Nanobody variants against the FAD-binding domain of a dihydroorotate dehydrogenase subunit homolog

The target is the FAD-binding FR-type domain of the dihydroorotate dehydrogenase B (NAD(+)) electron transfer subunit homolog from Aquifex aeolicus.

Target sequence: LAELNAEVLENTYISGNLYRLTLRIPDKILKQIEPGHFAMIKPSDTYDPMGRRAFAVADIEEHKAVFYYDVYGKGTYLLSKRKPGERLKTFLPLGKRLFS

Starting nanobody, numbered sequentially along the chain: EVQLVESGGGLVQAGGSLRLFCAASGFTHGIIVMAWLRQAPGKRREWVAYIIAKRMTYYADSVRDRFTISRDNAKNTVSLQMNSLKPEDTAIYFCAASLSVGGMQFASEDFYKHWGQGTQVTVSS

This is the structural model for those sequences.
């Protein structure tokens, strides 16, 4: 579990409201990621919206993690405006969210 | 129009194996989450497994070491390999899909907006 200023590597429109976000993540942290883990990502350094949002880890590659998200509110809209080279406050990994 | 079609169901003896398939058609953009759910006679529909994107898989505890979900993203198909089948696995198995990840409630049937018709799996003792 770590808090990072993770570099945005990709933040690309896919279809509908869906975007793909790729963050540079140290391999030490990637090795701790298990199925069901998620990240809390702060969409912007501005105060509106103020909080972090939860994003499920969709894939892991060397030095990076991949996330998908939908744009339907202020938080995800601001996230969609982040560009490669910017850094996002990211808390990763967080525990699994499953119903049993 | 979006359609999911299951196949591969049938009758199998306890201890046997069966592989289910689900094919998606009509989508113009990628499906992000695909899942299998099942409904036994007289019971509520329950989640079995889901797969996010290419390979992040999760399983209900009752099937975890016996079932394997896998996905061919090029064809928008998902399969469920079911090994060591038990009579309690008897159910109608449904394929479900989502084009989004909102809410992250992937084990809830309410999360999925696209459903197949179901395929019957019957495990005899």
């Amino acid at each position: 579990l770590a808090e990072l200023n993770a570099e945005v590597l990709e933040n690309t429109y896919i279809s509908g409201n869906l975007y793909r976000l790729t963050l540079r993540i140290p391999d030490k942290i990637l090795k701790q990621i298990e199925p069901g883990h998620f990240a809390m990502i702060k969409p912007s350094d501005t105060y509106d919206p103020m909080g972090r949002r939860a994003f499920a880890v969709a894939d892991i590659e060397e030095h990076k993690a991949v996330f998908y998200y939908d744009v339907y509110g202020k938080g995800t809209y601001l996230l969609s405006k982040r560009k490669p080279g910017e850094r996002l406050k990211t808390f990763l990994p967080l525990g699994k969210r499953l119903f049993s | 129009e979006v359609q999911l079609v299951e196949s591969g169901g049938g009758l199998v003896q306890a201890g046997g194996s069966l592989r289910l398939f689900c094919a998606a058609s009509g989508f113009t953009h990628g499906i992000i989450v695909m899942a299998w759910l099942r409904q036994a006679p007289g019971k509520r529909r329950e989640w079995v497994a889901y797969i996010i994107a290419k390979r992040m898989t999760y399983y209900a505890d009752s099937v975890r070491d016996r079932f394997t979900i896998s996905r061919d993203n090029a064809k928008n198909t998902v399969s469920l390999q079911m090994n060591s089948l038990k009579p309690e696995d008897t159910a109608i198995y449904f394929c479900a899909a989502s084009l989004s990840v909102g809410g992250m409630q992937f084990a809830s049937e309410d999360f999925y907006k696209h459903w197949g018709q179901g395929t019957q799996v019957t495990v005899s003792s």

Every structure here is predicted, and every outcome is inferred from those structures without any measurement.

Round 1 makes the edit Y58I in CDR2, which underperforms the starting baseline in silico. The binder's Tyr58 rests against the target's loop residues Pro35 and Gly36. With isoleucine the nanobody cannot be placed reliably, so there are no new contacts to explain the loss.

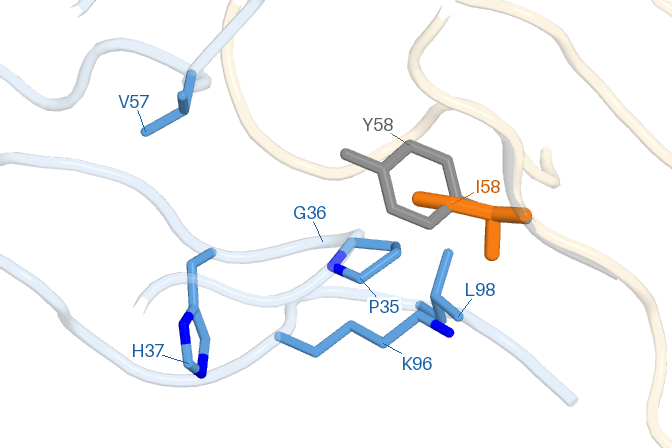
Y58I laid onto the earlier pose near target Pro35 and Gly36, with the old side chain gray, the new one orange and target residues blue. Only one of the repeated predictions is pictured each time, with dashes for its possible hydrogen bonds; only those that persist from model to model count as bonds in the text.

Round 2 tries A53L in CDR2, and it is predicted to be damaging. The binder's Ala53 only grazes target Ala58 and Tyr68, and the leucine variant has no dependable pose. There may be too little room for a larger side chain.

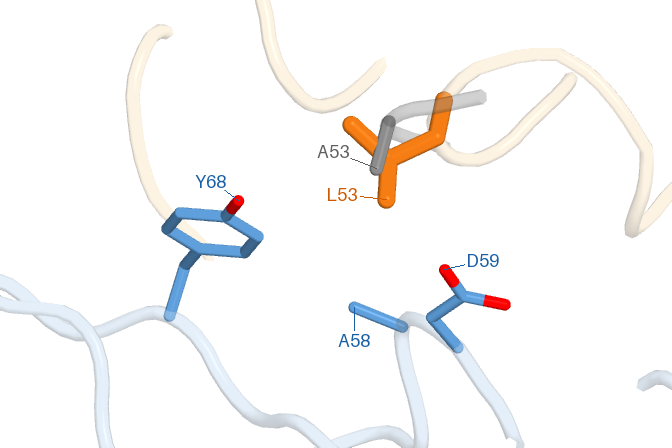
A53L beside target Ala58, Asp59 and Tyr68.

In round 3, I52F in CDR2 makes the nanobody far more likely to bind, by the model. The binder's Ile52 lies against target Ala58, whereas Phe52 also reaches Ala56, Val57 and Tyr68. The flat ring probably covers this hydrophobic patch more fully. Elsewhere, binder Met56 gains target Pro35, while binder Met104 and Phe106 lose target Ala54 and Ala56, respectively. I52F joins the baseline.

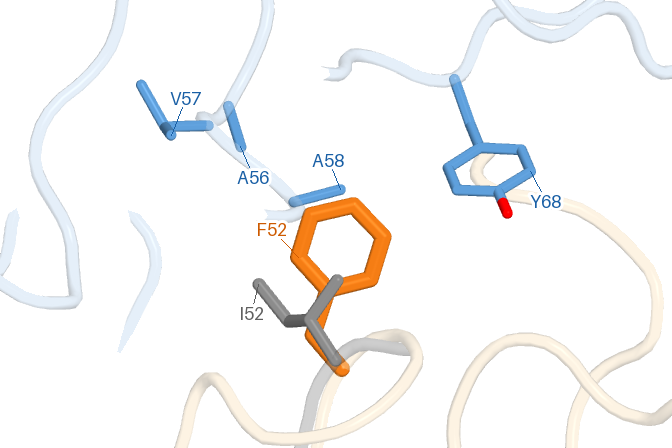
I52F with target Ala56, Val57, Ala58 and Tyr68.

Round 4 brings M56F in CDR2, which underperforms in silico. The binder's Met56 lies along target Pro35 and the stretch from Val57 to Ile60. Phenylalanine keeps most of this but loses Ile60, and a rigid ring may follow the surface less well than a flexible chain.

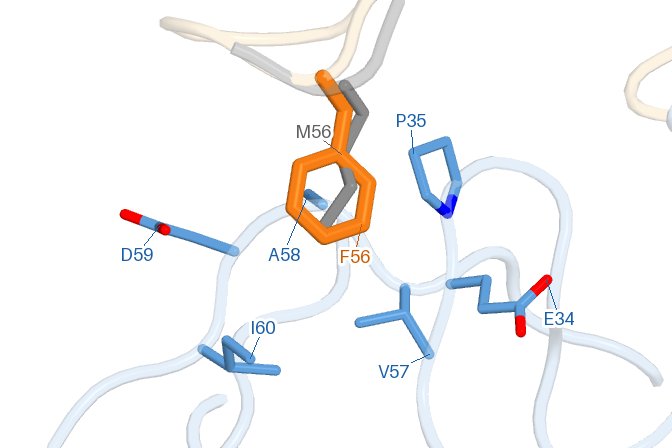
M56F near target Pro35 and Val57 through Ile60.

F52L, the CDR2 edit of round 5, is predicted to be severely damaging. The baseline's Phe52 spans target Ala56 through Ala58 and Tyr68, but leucine yields no trustworthy arrangement. Being hydrophobic is apparently not enough at this position.

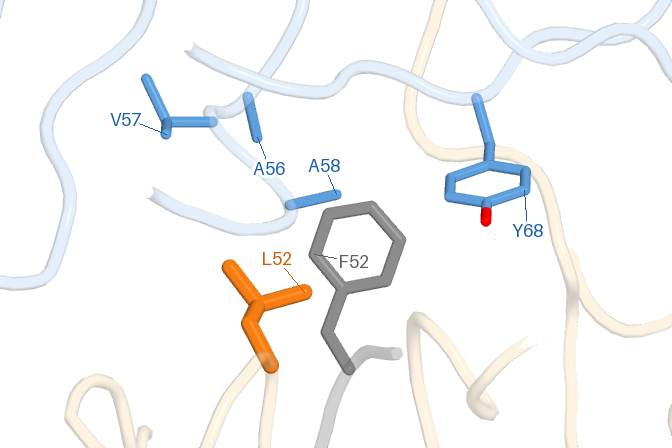
F52L facing target Ala56, Val57, Ala58 and Tyr68.

Round 6 pairs R55G in CDR2 with V101I in CDR3, and the variant is much less likely to bind, by the model. In the baseline, binder Arg55 forms a salt bridge with target Asp59 and a hydrogen bond to the Ile60 backbone. Binder Val101 nestles against target Leu18, Tyr68 and Tyr69, with a backbone hydrogen bond to Asp70. The variant's placement is uncertain, and either the lost charge or crowding at 101 could be responsible.

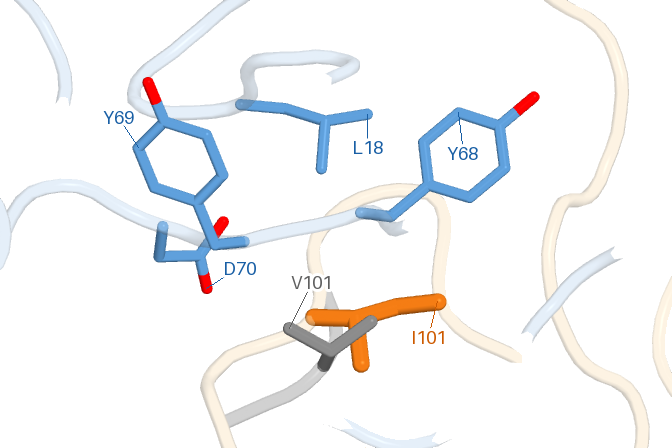
V101I among target Leu18, Tyr68, Tyr69 and Asp70.

Round 7 combines F52L with F106H in CDR3, and the pair greatly underperforms in silico. No reliable pose emerges. The binder's Phe106 only brushes target Phe99, and replacing binder Phe52 with leucine already causes a large drop, so the histidine's own effect cannot be read.

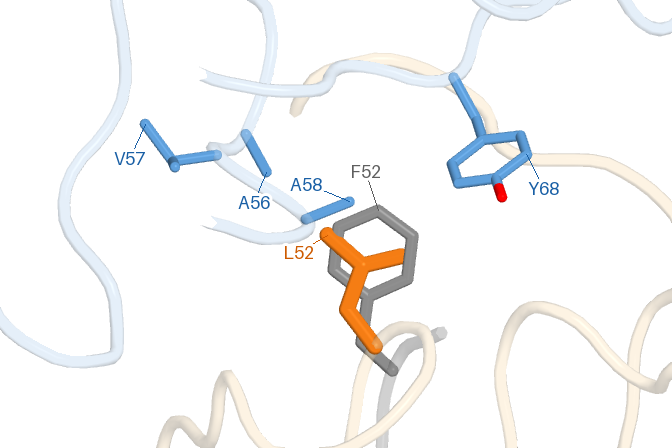
F52L with target Ala56 through Ala58 and Tyr68.

In round 8, the CDR2 edits A53I and R55F are together predicted to be highly damaging. Binder Ala53 sits against target Ala58, where isoleucine may be too bulky, and phenylalanine cannot replace the salt bridge from binder Arg55 to target Asp59. The new pose is unresolved, and neither edit can be singled out.

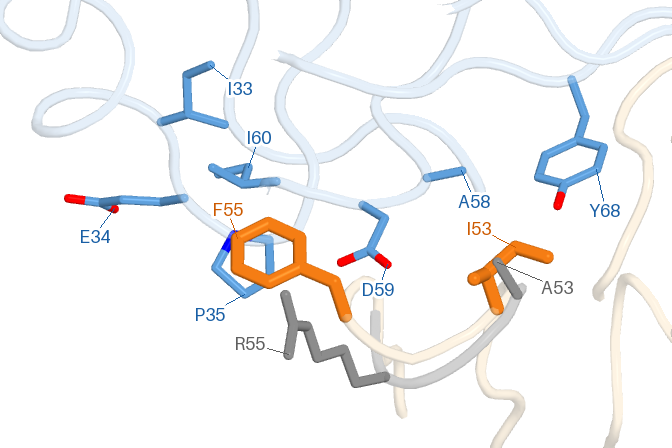
A53I and R55F near target Ala58, Asp59, Ile60 and Tyr68.

Round 9 tests F52R in CDR2, leaving the nanobody far less likely to bind, by the model. No convincing complex forms. Arginine would bring a charge onto the nonpolar target patch around Ala56 and Ala58 that the ring covers, which is probably costly.

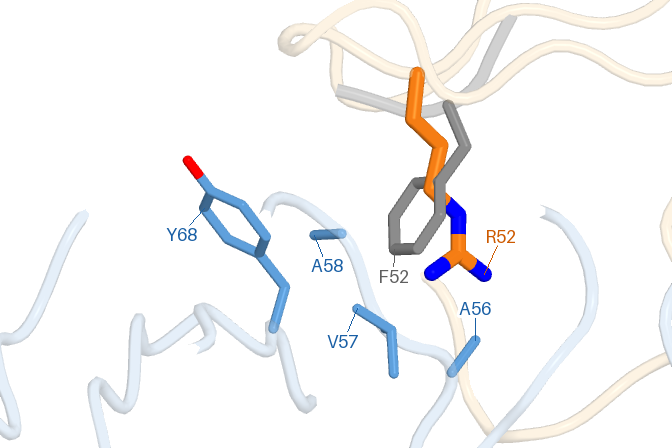
F52R laid onto the earlier pose at target Ala56, Val57, Ala58 and Tyr68.

With V101K in CDR3, round 10 underperforms by a wide margin in silico. The compact binder valine fits against target Leu18, Tyr68 and Tyr69, while the lysine variant cannot be positioned with confidence. A long, charged side chain seems ill suited to that spot, even with target Asp70 nearby.

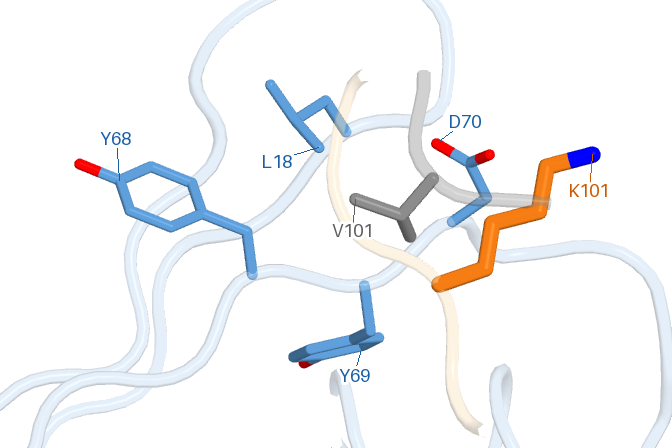
V101K beside target Leu18, Tyr68, Tyr69 and Asp70.

Round 11 introduces M104L in CDR3, which is predicted to be tolerated, with no real change. Binder Met104 touches target Phe55, Ala56 and Phe99, and leucine keeps these and adds Ala54. Either hydrophobic side chain appears to serve, and the baseline retains methionine.

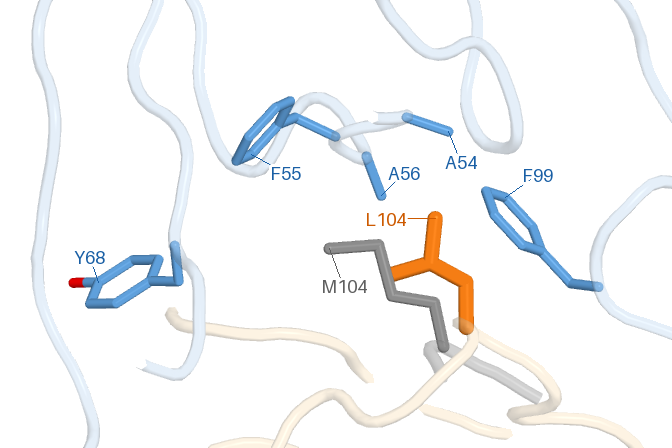
M104L with target Ala54, Phe55, Ala56 and Phe99.

The edit in round 12 is F52W in CDR2, and it is predicted to be strongly damaging. Tryptophan is aromatic too, yet it gives no credible pose. Its larger ring system may not fit where phenylalanine meets target Ala56 through Ala58 and Tyr68.

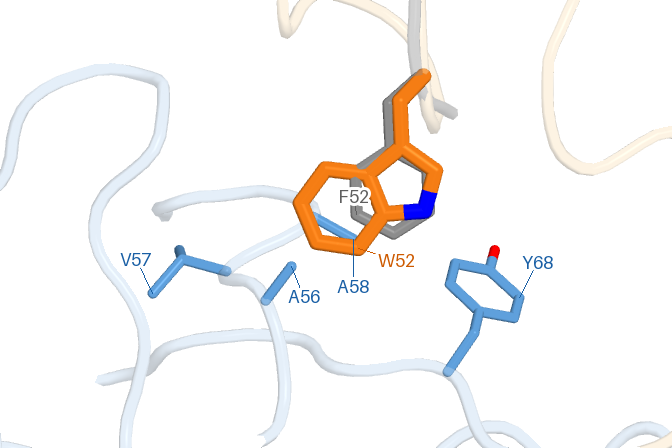
F52W laid onto the earlier pose by target Ala56, Val57, Ala58 and Tyr68.

Round 13 makes Y50K in CDR2, which heavily underperforms in silico. Binder Tyr50 has only a glancing contact with target Phe99, yet the lysine variant has no settled placement. The contacts do not explain so large an effect.

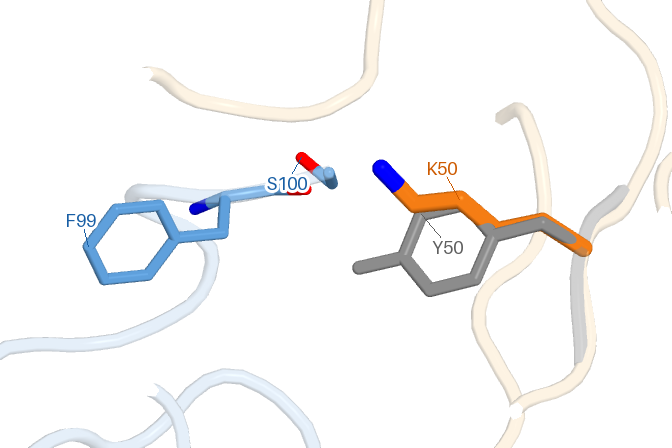
Y50K laid onto the earlier pose near target Phe99 and Ser100.

Round 14 joins H29S and G30P in CDR1, and together they are predicted to be advantageous. Binder His29 leans on target Ser15, which serine hardly reaches. Binder Gly30 has no consistent partner, whereas Pro30 meets the target's strand residue Ile14. Proline may add nonpolar contact and stiffen the loop, but neither edit is tested alone. Both enter the baseline.

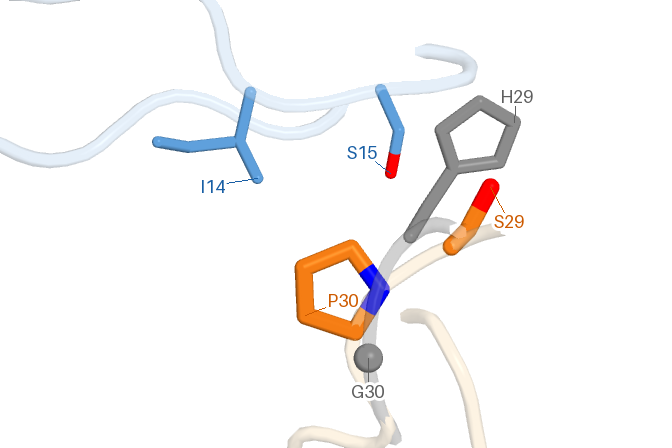
H29S and G30P alongside target Ile14 and Ser15.

In round 15, Y58V in CDR2 outperforms the baseline in silico and is carried forward. Binder Tyr58 by now lies against target Arg97, while valine contacts Pro35, and binder Arg55 and Met56 both lose their contact with target Ile60. A small nonpolar group may suit the proline. The similar isoleucine fared worse in round 1, though on a different baseline, so size and context cannot be separated.

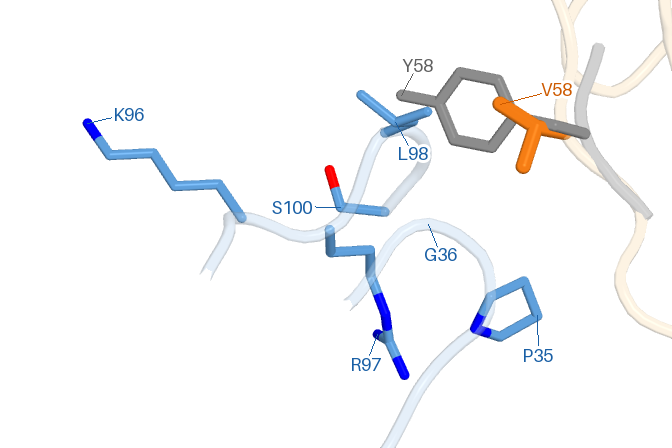
Y58V near target Pro35, Gly36 and Arg97.

Round 16 tries M56W in CDR2, and the variant is less likely to bind, by the model. Tryptophan keeps the methionine's partners and adds target Ile33, Glu34 and Ile60, but binder Ala53 comes away from target Ala58. The bulky ring may disturb neighboring packing, so a wider footprint need not mean a better fit.

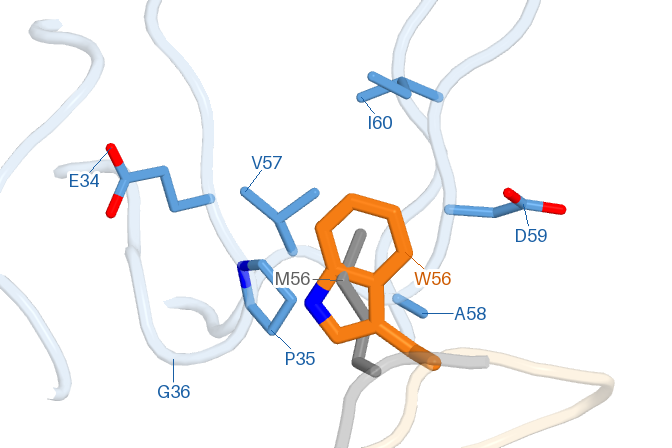
M56W with target Glu34, Pro35 and Val57 through Ile60.

Round 17 makes S100N in the binder's CDR3, which performs on a par with the baseline in silico. The serine skims target Leu18 and Asp70, while asparagine hydrogen bonds to target Asn17 and Asp70 and rests on the latter. Binder Met56 also regains target Ile60. The new bonds may merely replace bonds to water, and the edit is not kept.

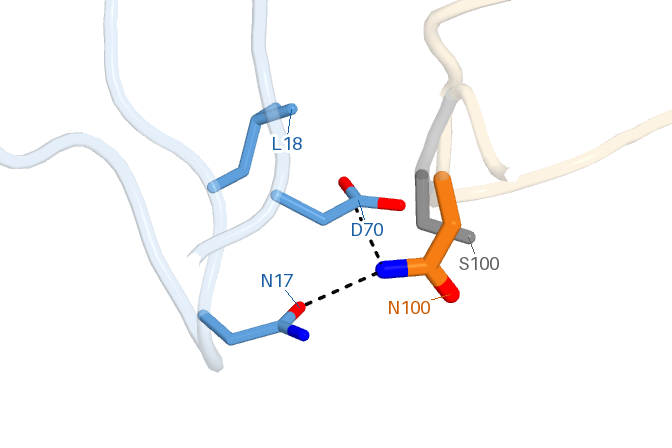
S100N beside target Asn17, Leu18 and Asp70.

The best design overall is the round 15 baseline, carrying H29S, G30P, I52F and Y58V. It far outperforms the start in silico, and its interface is predicted with confidence.

Final sequence: EVQLVESGGGLVQAGGSLRLFCAASGFTSPIIVMAWLRQAPGKRREWVAYIFAKRMTVYADSVRDRFTISRDNAKNTVSLQMNSLKPEDTAIYFCAASLSVGGMQFASEDFYKHWGQGTQVTVSS

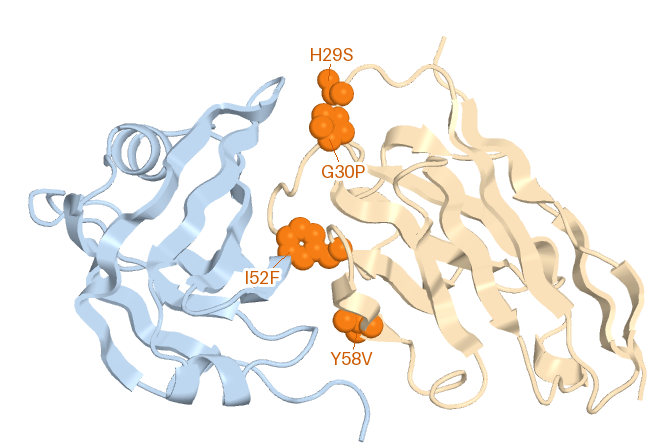
The whole final complex, with the target pale blue, the binder pale orange and the side chains that differ from the start as orange spheres.

The predictions favor a binder that covers the target's strands with closely sized hydrophobic side chains. The clearest preference is phenylalanine at binder position 52, over target Ala56 through Ala58 and Tyr68. Around it, the favored binder has a small Ala53, a flexible Met56, Val58 against target Pro35, and Arg55 paired with target Asp59, although that arginine is never edited alone.

In CDR3, binder Val101 sits against target Leu18, Tyr68 and Tyr69, and both it and Gly102 make backbone hydrogen bonds to target Asp70. Binder position 104 accepts methionine or leucine over target Phe55 and Ala56. In CDR1, Ser29 and Pro30 are favored as a pair, with the proline on target Ile14, while binder Ile32 meets target Tyr68.

On the binder, the predictions argue against isoleucine, leucine, arginine or tryptophan at 52, added bulk at 53, aromatic rings at 56, and lysine at 50 or 101. Extra contacts alone, as at 56, 100 and 104, bring no gain in predicted binding.